# Fitting a small sheet against ribonuclease HI

How does one binder face suit a surface that is greasy, polar and charged within a short distance? This site on ribonuclease HI from Aquabacterium combined helices bearing leucine and alanine, a strand with backbone groups available for pairing, and loops carrying charge. Covering the hydrocarbon could pay, but any polar group covered along with it would need a partner to replace water. All structures and binding effects described here were predicted by models, and none is an experimental finding.

Target sequence: MSDVSLWQLACDGSAVPNPGRQGLAAVLRSPSGERHAQALAWPSSGCNNEAELRALMLGLAMAQAHGARQLQIQTDSSVLVDQLADGRIPTIQRLLPLLQEALNALAGFDQIQWLWVPRHRNAEADALARGVHGLGPKPGRAVGSKKKRRKL

Starting minibinder: MLLVIRRGDYRLIMVPQEDGRAIVFLSVRRGRRINMYKLRVEYDVESARELARSLLEAFIRVMREEERRRRRQ

Predicted structure:
Amino acid sequence: MSDVSLWQLACDGSAVPNPGRQGLAAVLRSPSGERHAQALAWPSSGCNNEAELRALMLGLAMAQAHGARQLQIQTDSSVLVDQLADGRIPTIQRLLPLLQEALNALAGFDQIQWLWVPRHRNAEADALARGVHGLGPKPGRAVGSKKKRRKL
Amino acid sequence: MLLVIRRGDYRLIMVPQEDGRAIVFLSVRRGRRINMYKLRVEYDVESARELARSLLEAFIRVMREEERRRRRQ
Repeated sequence: MSDVSLWQLACDGSAVPNPGRQGLAAVLRSPSGERHAQALAWPSSGCNNEAELRALMLGLAMAQAHGARQLQIQTDSSVLVDQLADGRIPTIQRLLPLLQEALNALAGFDQIQWLWVPRHRNAEADALARGVHGLGPKPGRAVGSKKKRRKL
Repeated sequence: MLLVIRRGDYRLIMVPQEDGRAIVFLSVRRGRRINMYKLRVEYDVESARELARSLLEAFIRVMREEERRRRRQ
């Protein structure tokens, strides 16, 4: 039996307006496929990049609470990948405290695999984050979004 | 203060801590993926020589895991 212990995390965060209200979303999947999701509004204003970092930290906290040790992180944020995973151009500006906080959270895991994806391939996390801002379902669904999960 | 050393596909990322230690990551770029590992460094040692050995051992452990992950791809 193979040791399949890899958890999967997709996260998305945005400020609407930017800067402004930060909507955070994280979707965590266990190695067996069990889904856990959270979305919330952060209590203070910030920019899109702050929201992305906070959404990541929301997801890391979820993963840690479930005992995950190995994690694949899927994101459409170049900031997360470039600055946290790839070590590109460390920010000494106002983002540095959040970057350090995120790196401290990442240290709770044995191994992390980062995967950057374009936004349309991060659709589930994106939809949850849009829900925080009160944005409606995607165009083109003729039927029944009311019955699913879009009831506010 | 973050300290980052980049060479080829490898990134060494150091996050200084208030207790005088550091969290150390090794990130390895593999195409569209980046594999990120925490180095488990023993800081409670009696000499600079022992600290250096601890860092080297932590690095070797991570490189073994990176090789194992690479083979599974």

The 73-residue binder laid a four-stranded sheet across the site, with its fourth strand paired to the target's I112 and W114. A script chose the mutations, and each variant was built on and compared with the incumbent, the best design so far. Residues numbered above 73 are the target's, and the rest are the binder's unless stated otherwise.

1. L2K/Q17L changed a leucine resting on the target's Q100 and L103 and a second-strand glutamine hydrogen-bonded to N104. The variant was predicted to bind more weakly. K2 turned toward G87 and the Q83 backbone, L17 only grazed N104, and the binder's R29 lost its salt bridge to D86. Each position had given up a chemically matched partner, so either could have been responsible.

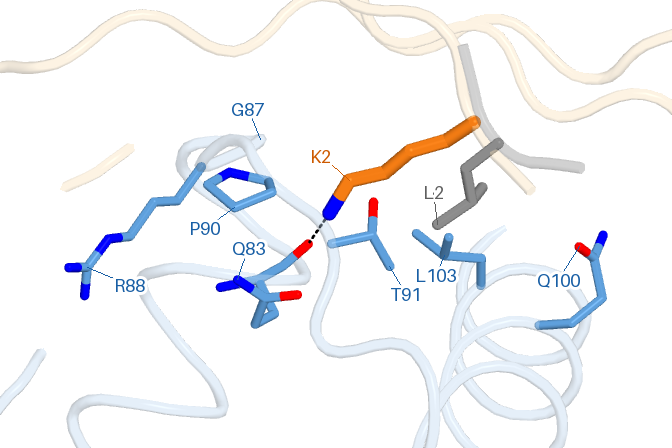
L2K near the target's Q83, G87, Q100 and L103, with the old side chain gray, the new one orange and target residues blue. Dashes in these pictures mark polar contacts in a single prediction; some don't hold up in repeat predictions, and the text doesn't count them.

2. F25H replaced the third-strand phenylalanine that lay against L103, L106 and A107 on a target helix. The predicted effect was negative. Histidine kept those neighbors and added a hydrogen bond to the L103 backbone, while the binder's R40 lost its salt bridge to D110. In this setting, the new bond perhaps did not repay the cost of burying a more polar ring.

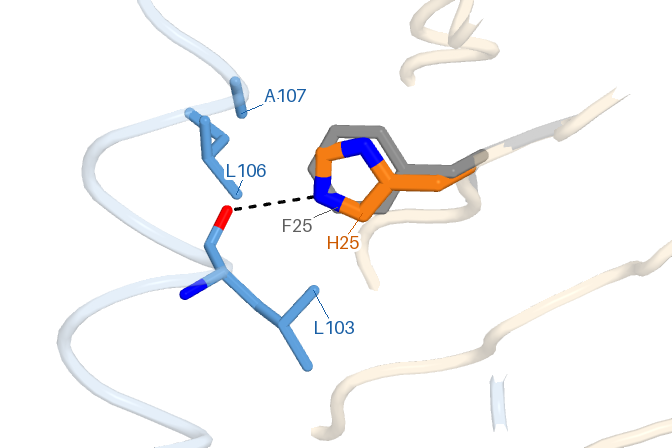
F25H beside the target's L103, L106 and A107.

3. F25T/R69G altered the same phenylalanine and a helical arginine that hydrogen-bonded to the target's Q111. The pair was predicted to diminish binding sharply. No reliable bound arrangement emerged, leaving no contacts to interpret. Threonine is much smaller than phenylalanine and glycine tends to destabilize helices, so both were plausible causes.

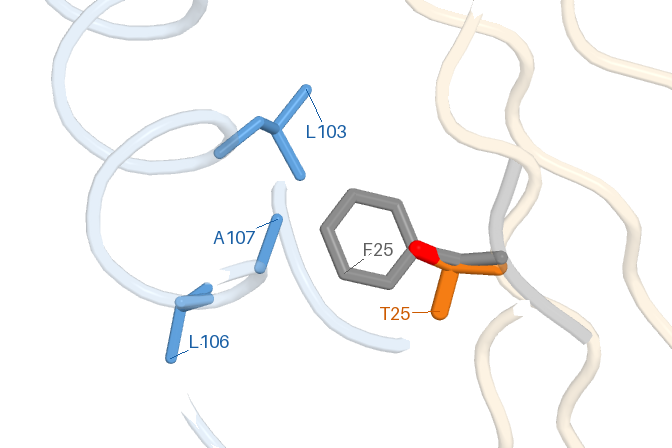
F25T with the target's L103, L106 and A107.

4. F25L put a branched hydrocarbon in place of the ring covering L103, L106 and A107. This variant was predicted to bind far more weakly. L25 reached only A107, and the binder's K38 lost its hydrogen bond to that residue's backbone. Greasiness alone was apparently insufficient: the patch seemed to need the breadth of a flat ring.

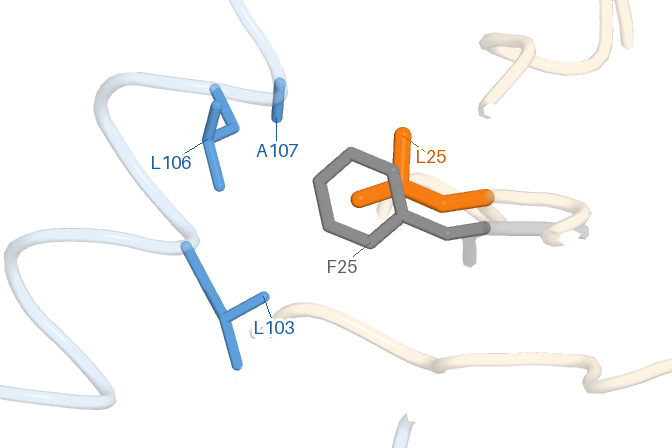
F25L next to the target's L103, L106 and A107.

5. V4I enlarged a first-strand valine that sat against G87 in a target loop. It was predicted to diminish binding. Isoleucine kept G87 and reached I89, but the binder's I23 left N104, M36 left L106, and R40 lost its salt bridge. The extra bulk may have nudged the sheet out of position.

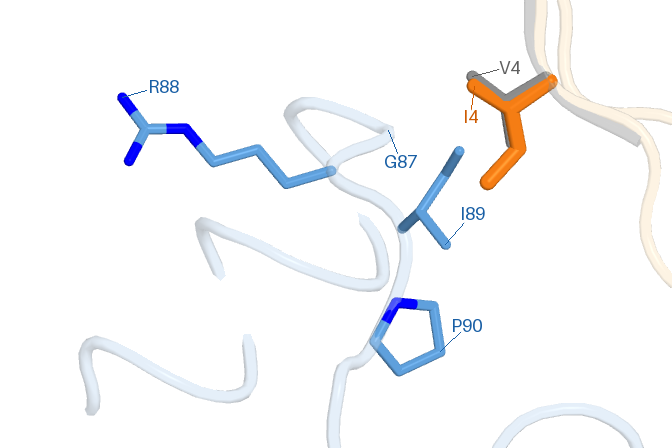
V4I beside target residues G87 through P90.

6. F25M/R40I/E65D changed the ring on the helical patch, the arginine paired with D110, and a glutamate that brushed Q111. The predicted effect was strongly negative. M25 touched L103 and L106 but missed A107, and neither I40 nor D65 held a lasting contact. Incomplete cover at position 25 echoed the leucine result, though the lost salt bridge could also have contributed.

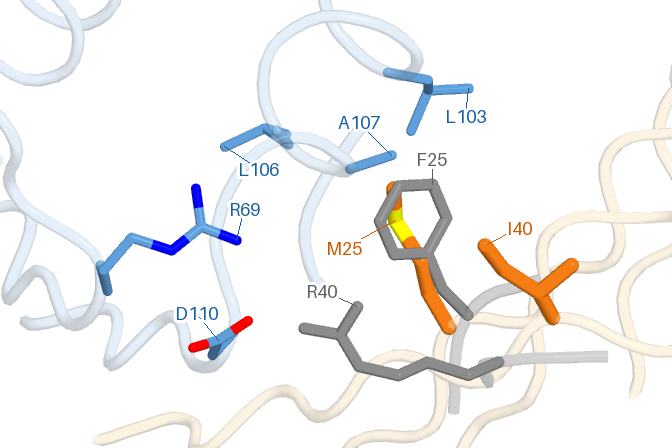
F25M and R40I with the target's R69, L103, L106, A107 and D110.

7. R32G/R40F replaced a loop arginine that skimmed W114, L115 and W116, along with the arginine paired with D110. Predicted binding was essentially unchanged, and the incumbent stayed. G32 remained marginal and F40 merely grazed A107, while the binder's I34 gained packing on W114 and N35 bonded to Q113. The D110 salt bridge looked dispensable here, although gains along the strand may have masked its loss.

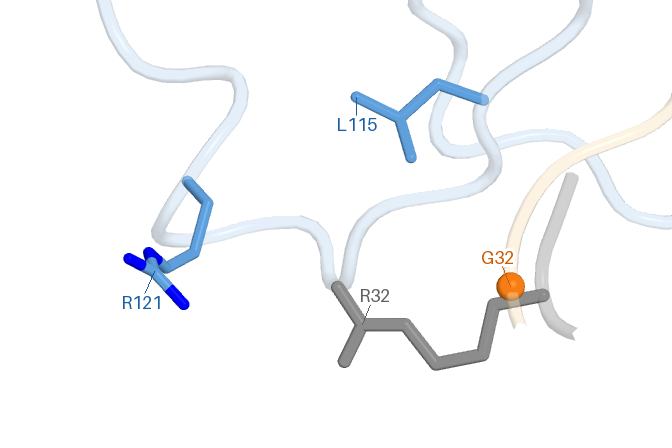
R32G near the target's L115 and R121.

8. V4P/I5L/L56F changed the valine on G87 and two residues with no sustained target contact. The variant was predicted to bind more weakly. P4 still met G87, and L5 and F56 stayed off the interface, but the binder's L2 left Q100 and L103. Proline lacks a backbone NH and may have distorted the first strand, though the other mutations could have disturbed the fold too.

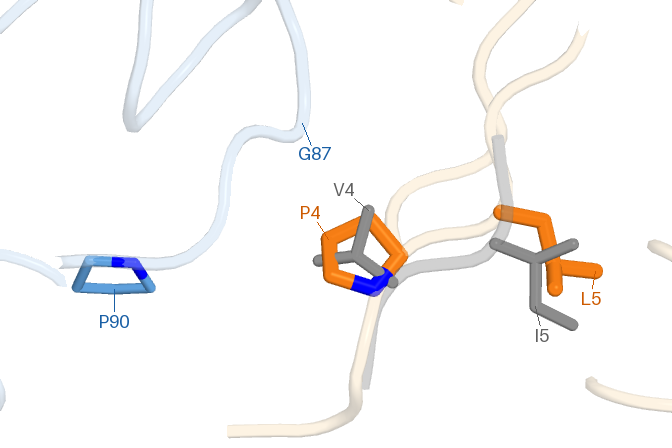
V4P and I5L with the target's G87 and P90.

9. R33I/K38P changed two fourth-strand residues: an arginine lying against Q113, and a lysine that touched A107 and hydrogen-bonded to its backbone. The predicted effect was positive, and this variant became the incumbent. I33 kept the Q113 contact, while P38 packed against A107 and I112. Nearby, the binder's R32 paired with the W116 backbone, I34 packed on W114 and N35 bonded to Q113. Isoleucine favors strands and proline restricts the backbone, so either might have steadied this edge, but neither was tested alone.

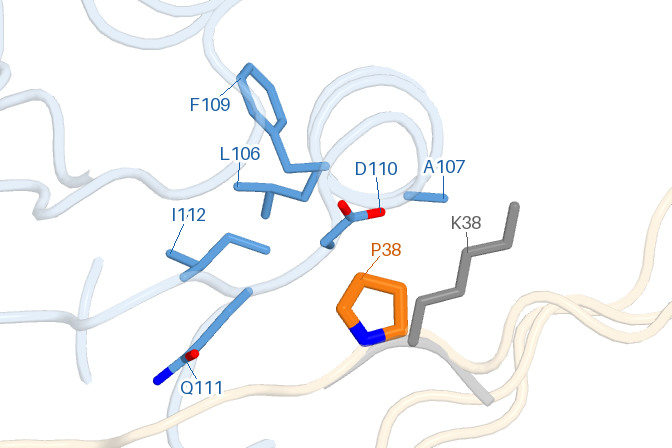
K38P among the target's L106, A107 and F109 through I112.

10. F25K/I34L/Y37E changed the ring on the helical patch, an isoleucine touching A85, D86 and W114, and a tyrosine bonded to Q111. Together they were predicted to diminish binding greatly. The complex had no dependable modelled pose. A charged lysine would suit the leucine-rich patch poorly, but the two changes in the pairing strand prevented a single explanation.

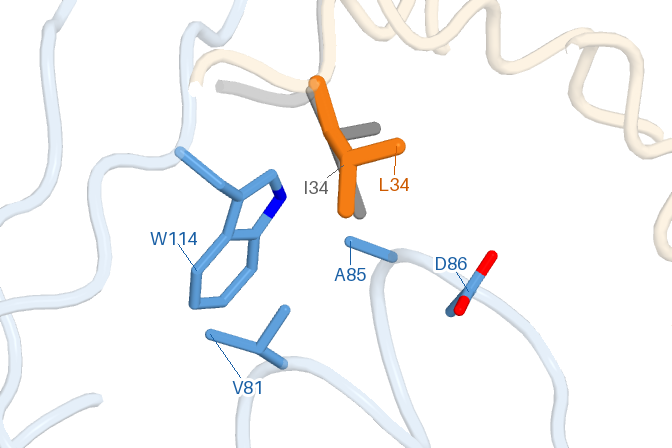
I34L with the target's V81, A85, D86 and W114.

11. L2Y/F25Y/I33N altered the leucine now touching I89 and L103, the phenylalanine on the helix, and the isoleucine on Q113. The variant was predicted to bind much more weakly. Both tyrosines packed against the target and found backbone hydrogen bonds, Y2 with Q83 and Y25 with L103. However, N33 left Q113, and the recent gains at binder positions 32, 34 and 35 vanished. A loosened fourth strand was one possible cause, and crowding by the larger rings was another.

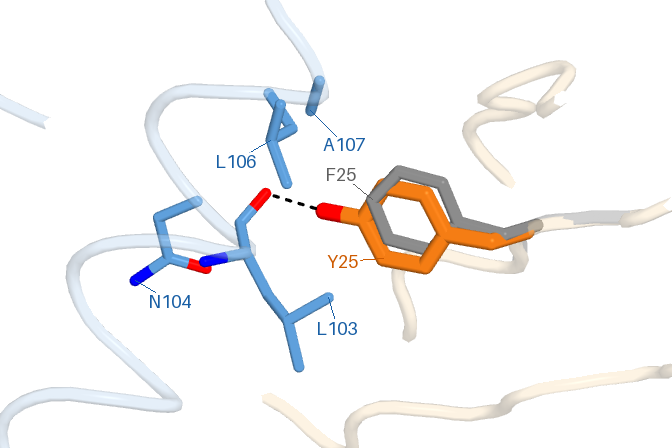
F25Y beside the target's L103, N104, L106 and A107.

12. R11H/R29T/P38F replaced two arginines that formed salt bridges with D86, plus the proline on A107 and I112. The predicted effect was negative. F38 spread across L106, A107 and F109 through I112, but H11, which bonded to the A85 backbone, and T29 kept neither salt bridge. Removing both charged partners of D86 may have outweighed anything the new ring offered.

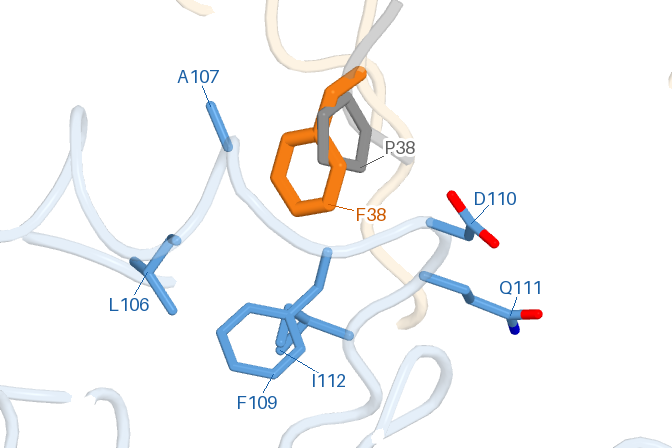
P38F with the target's L106, A107 and F109 through I112.

13. M36Q changed a methionine that touched A85, I112 and W114 and paired with I112 through its backbone. It was predicted to boost binding and was carried forward in the new incumbent. Glutamine preserved the strand pairing and the packing on W114 while adding hydrogen bonds to W114 and the L84 backbone. The binder's S27 also regained a bond to the A85 backbone. An amide of roughly methionine's length probably satisfied polar groups that the old side chain could only cover.

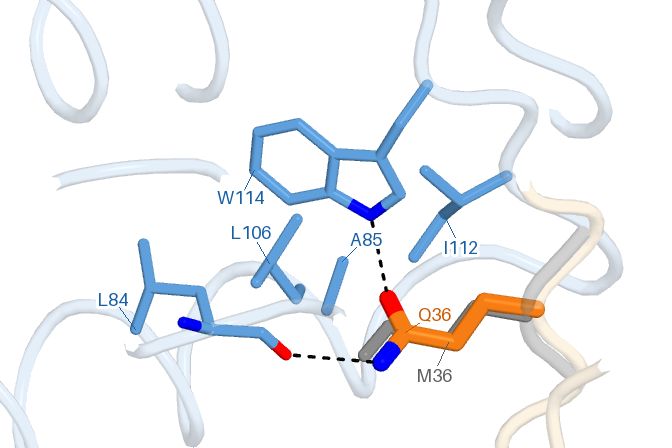
M36Q among the target's L84, A85, L106, I112 and W114.

14. F25H/R32G/S54R changed the ring on the helical patch, the loop arginine lightly touching W114 through P118, and a helical serine away from the interface. The variant was predicted to bind more weakly. H25 again bonded to the L103 backbone, G32 skimmed only W114 and L115, and R54 found no steady partner. The binder's I34 also lost its packing on W114. Both the polar ring and a more flexible loop could have contributed.

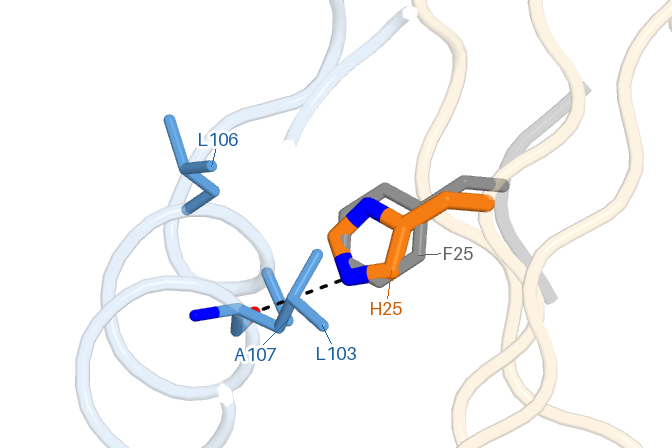
F25H against the target's L103, L106 and A107.

15. E42T/L51T/L55I changed one strand residue and two helix residues, none in regular contact with the target. The predicted effect was neutral, so the incumbent was retained. The replacements also stayed clear of the target, and only the hydrogen bond from the binder's Y37 to Q111 was lost. These positions seemed to tolerate this combination.

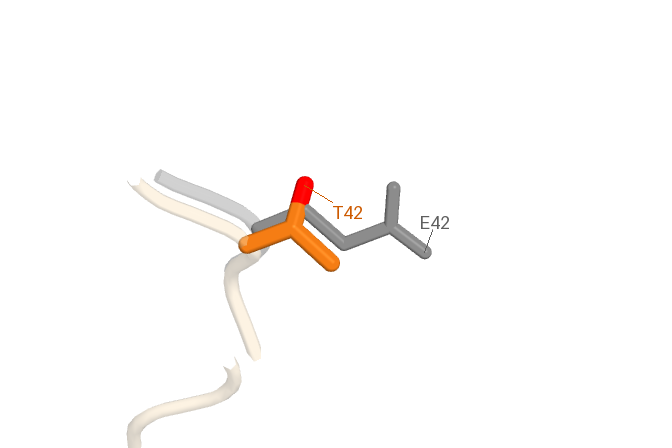
E42T, with no target residue close enough to be drawn.

16. R32G alone removed the loop side chain beside target residues W114 through P118. It was predicted to diminish binding severely. G32 brushed only W114 and L115, and the binder's I34 traded packing on W114 for D86. Glycine may have loosened the entry to the fourth strand. Yet the contacts did not explain the size of the drop, and the milder results of variants 7 and 14 suggested that the cost depended on context.

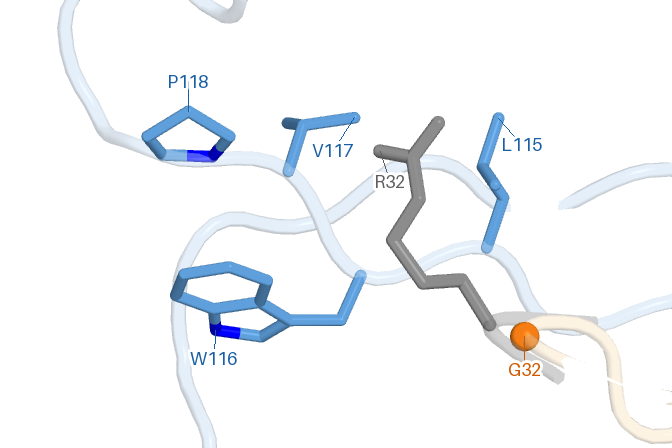
R32G near the target's L115, W116, V117 and P118.

17. F25H was tried by itself on the incumbent carrying Q36, where phenylalanine still covered L103, L106 and A107. The variant was predicted to bind more weakly. Histidine held all three contacts and bonded to the L103 backbone, while Y37 lost its bond to Q111. As in variant 2, the more polar ring seemed a poor trade when nothing else changed.

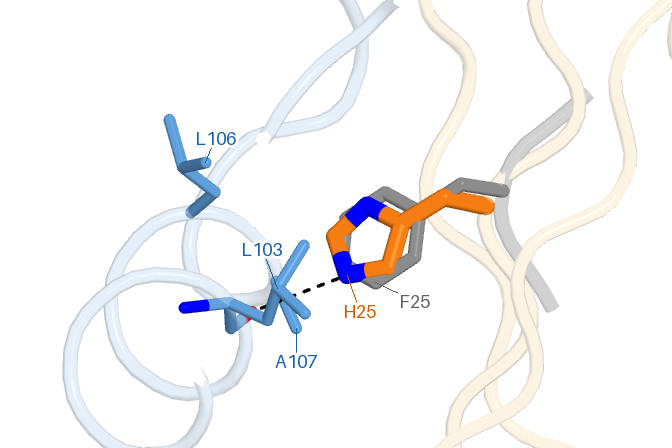
F25H alongside the target's L103, L106 and A107.

18. P38G removed the proline ring, which now touched A107, F109 and I112. The predicted effect was negative. Glycine lost all three contacts and only grazed D110. This suggested that position 38 benefited from a side chain filling the space between the target's helix and strand, though added flexibility may also have mattered.

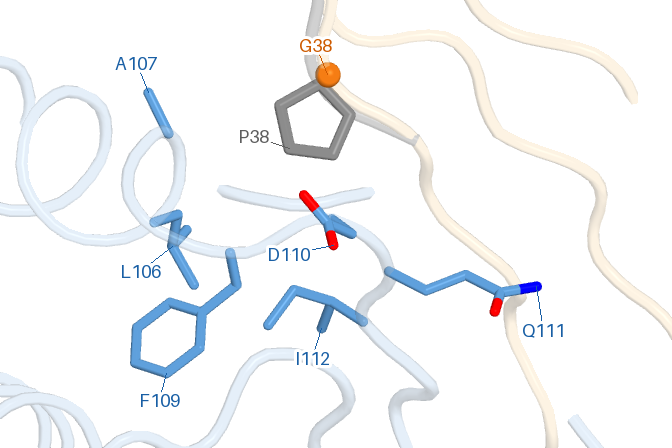
P38G beside the target's L106, A107 and F109 through I112.

19. M1Q/F25H/P38F changed a terminal methionine with no steady target contact, the phenylalanine on the helical patch, and the proline on A107, F109 and I112. The variant was predicted to bind more tightly and became the incumbent. Q1 stayed off the interface, H25 packed only on L103 and bonded to its backbone, and F38 covered L106, A107, F109, Q111 and I112. The new phenylalanine may have taken over the greasy surface, freeing histidine for a polar role. Unlike variant 12, this one also retained R11 and R29. Still, no variant isolated P38F or M1Q, so the credit belonged to the combination.

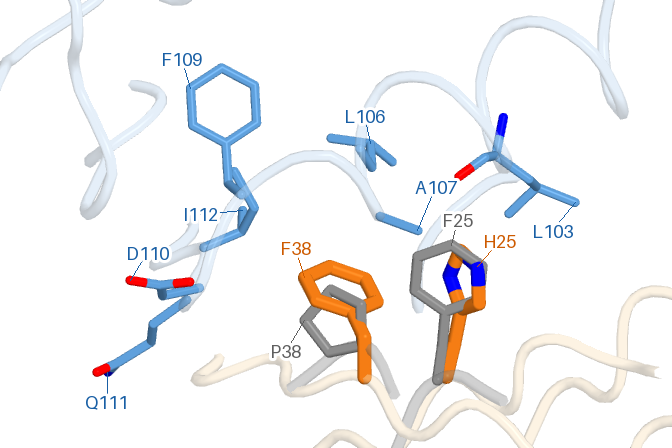
P38F and F25H with the target's L103, L106, A107 and F109 through I112.

Variant 19 was the best design overall, carrying M1Q/F25H/R33I/M36Q/K38F relative to the start. It was predicted to bind far more tightly than the starting design, and its interface was modelled with confidence.

Final sequence: QLLVIRRGDYRLIMVPQEDGRAIVHLSVRRGRIINQYFLRVEYDVESARELARSLLEAFIRVMREEERRRRRQ

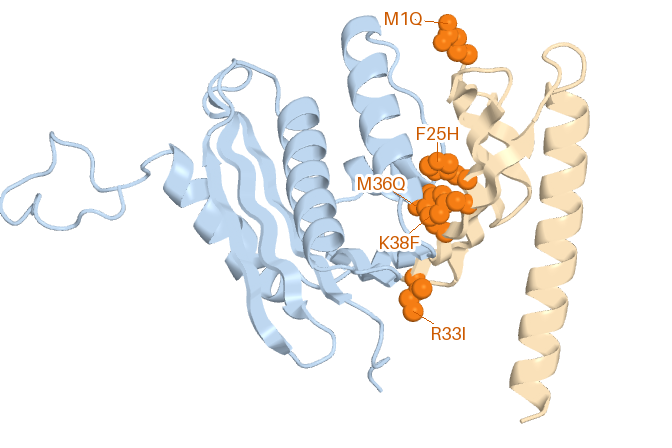
The final complex, with the target pale blue, the binder pale orange and side chains that differ from the start as orange spheres.

The predictions favored a binder whose fourth strand paired with the target's I112, W114 and W116 through positions 36, 34 and 32. Along that edge, they favored arginine over glycine at 32, retained isoleucines at 33 and 34, and preferred glutamine to methionine at 36, where an amide could reach W114 and the L84 backbone. On the helix, they favored an aromatic ring over L106 and A107, supplied either by F25 or by F38 with H25 bonded to L103. Around the target's loop, the preferred designs kept the hydrophobic L2, the compact V4 against G87, and the positive R11 facing D86, with Q17 bonded to N104 on the helix.

The changes to avoid, according to these predictions, were leucine at 25, histidine there as a lone mutation, isoleucine at 4, and glycine at 32 or 38. Other non-aromatic residues at 25 and the removal of both arginines facing D86 also looked unfavorable, although they were tested only alongside other mutations.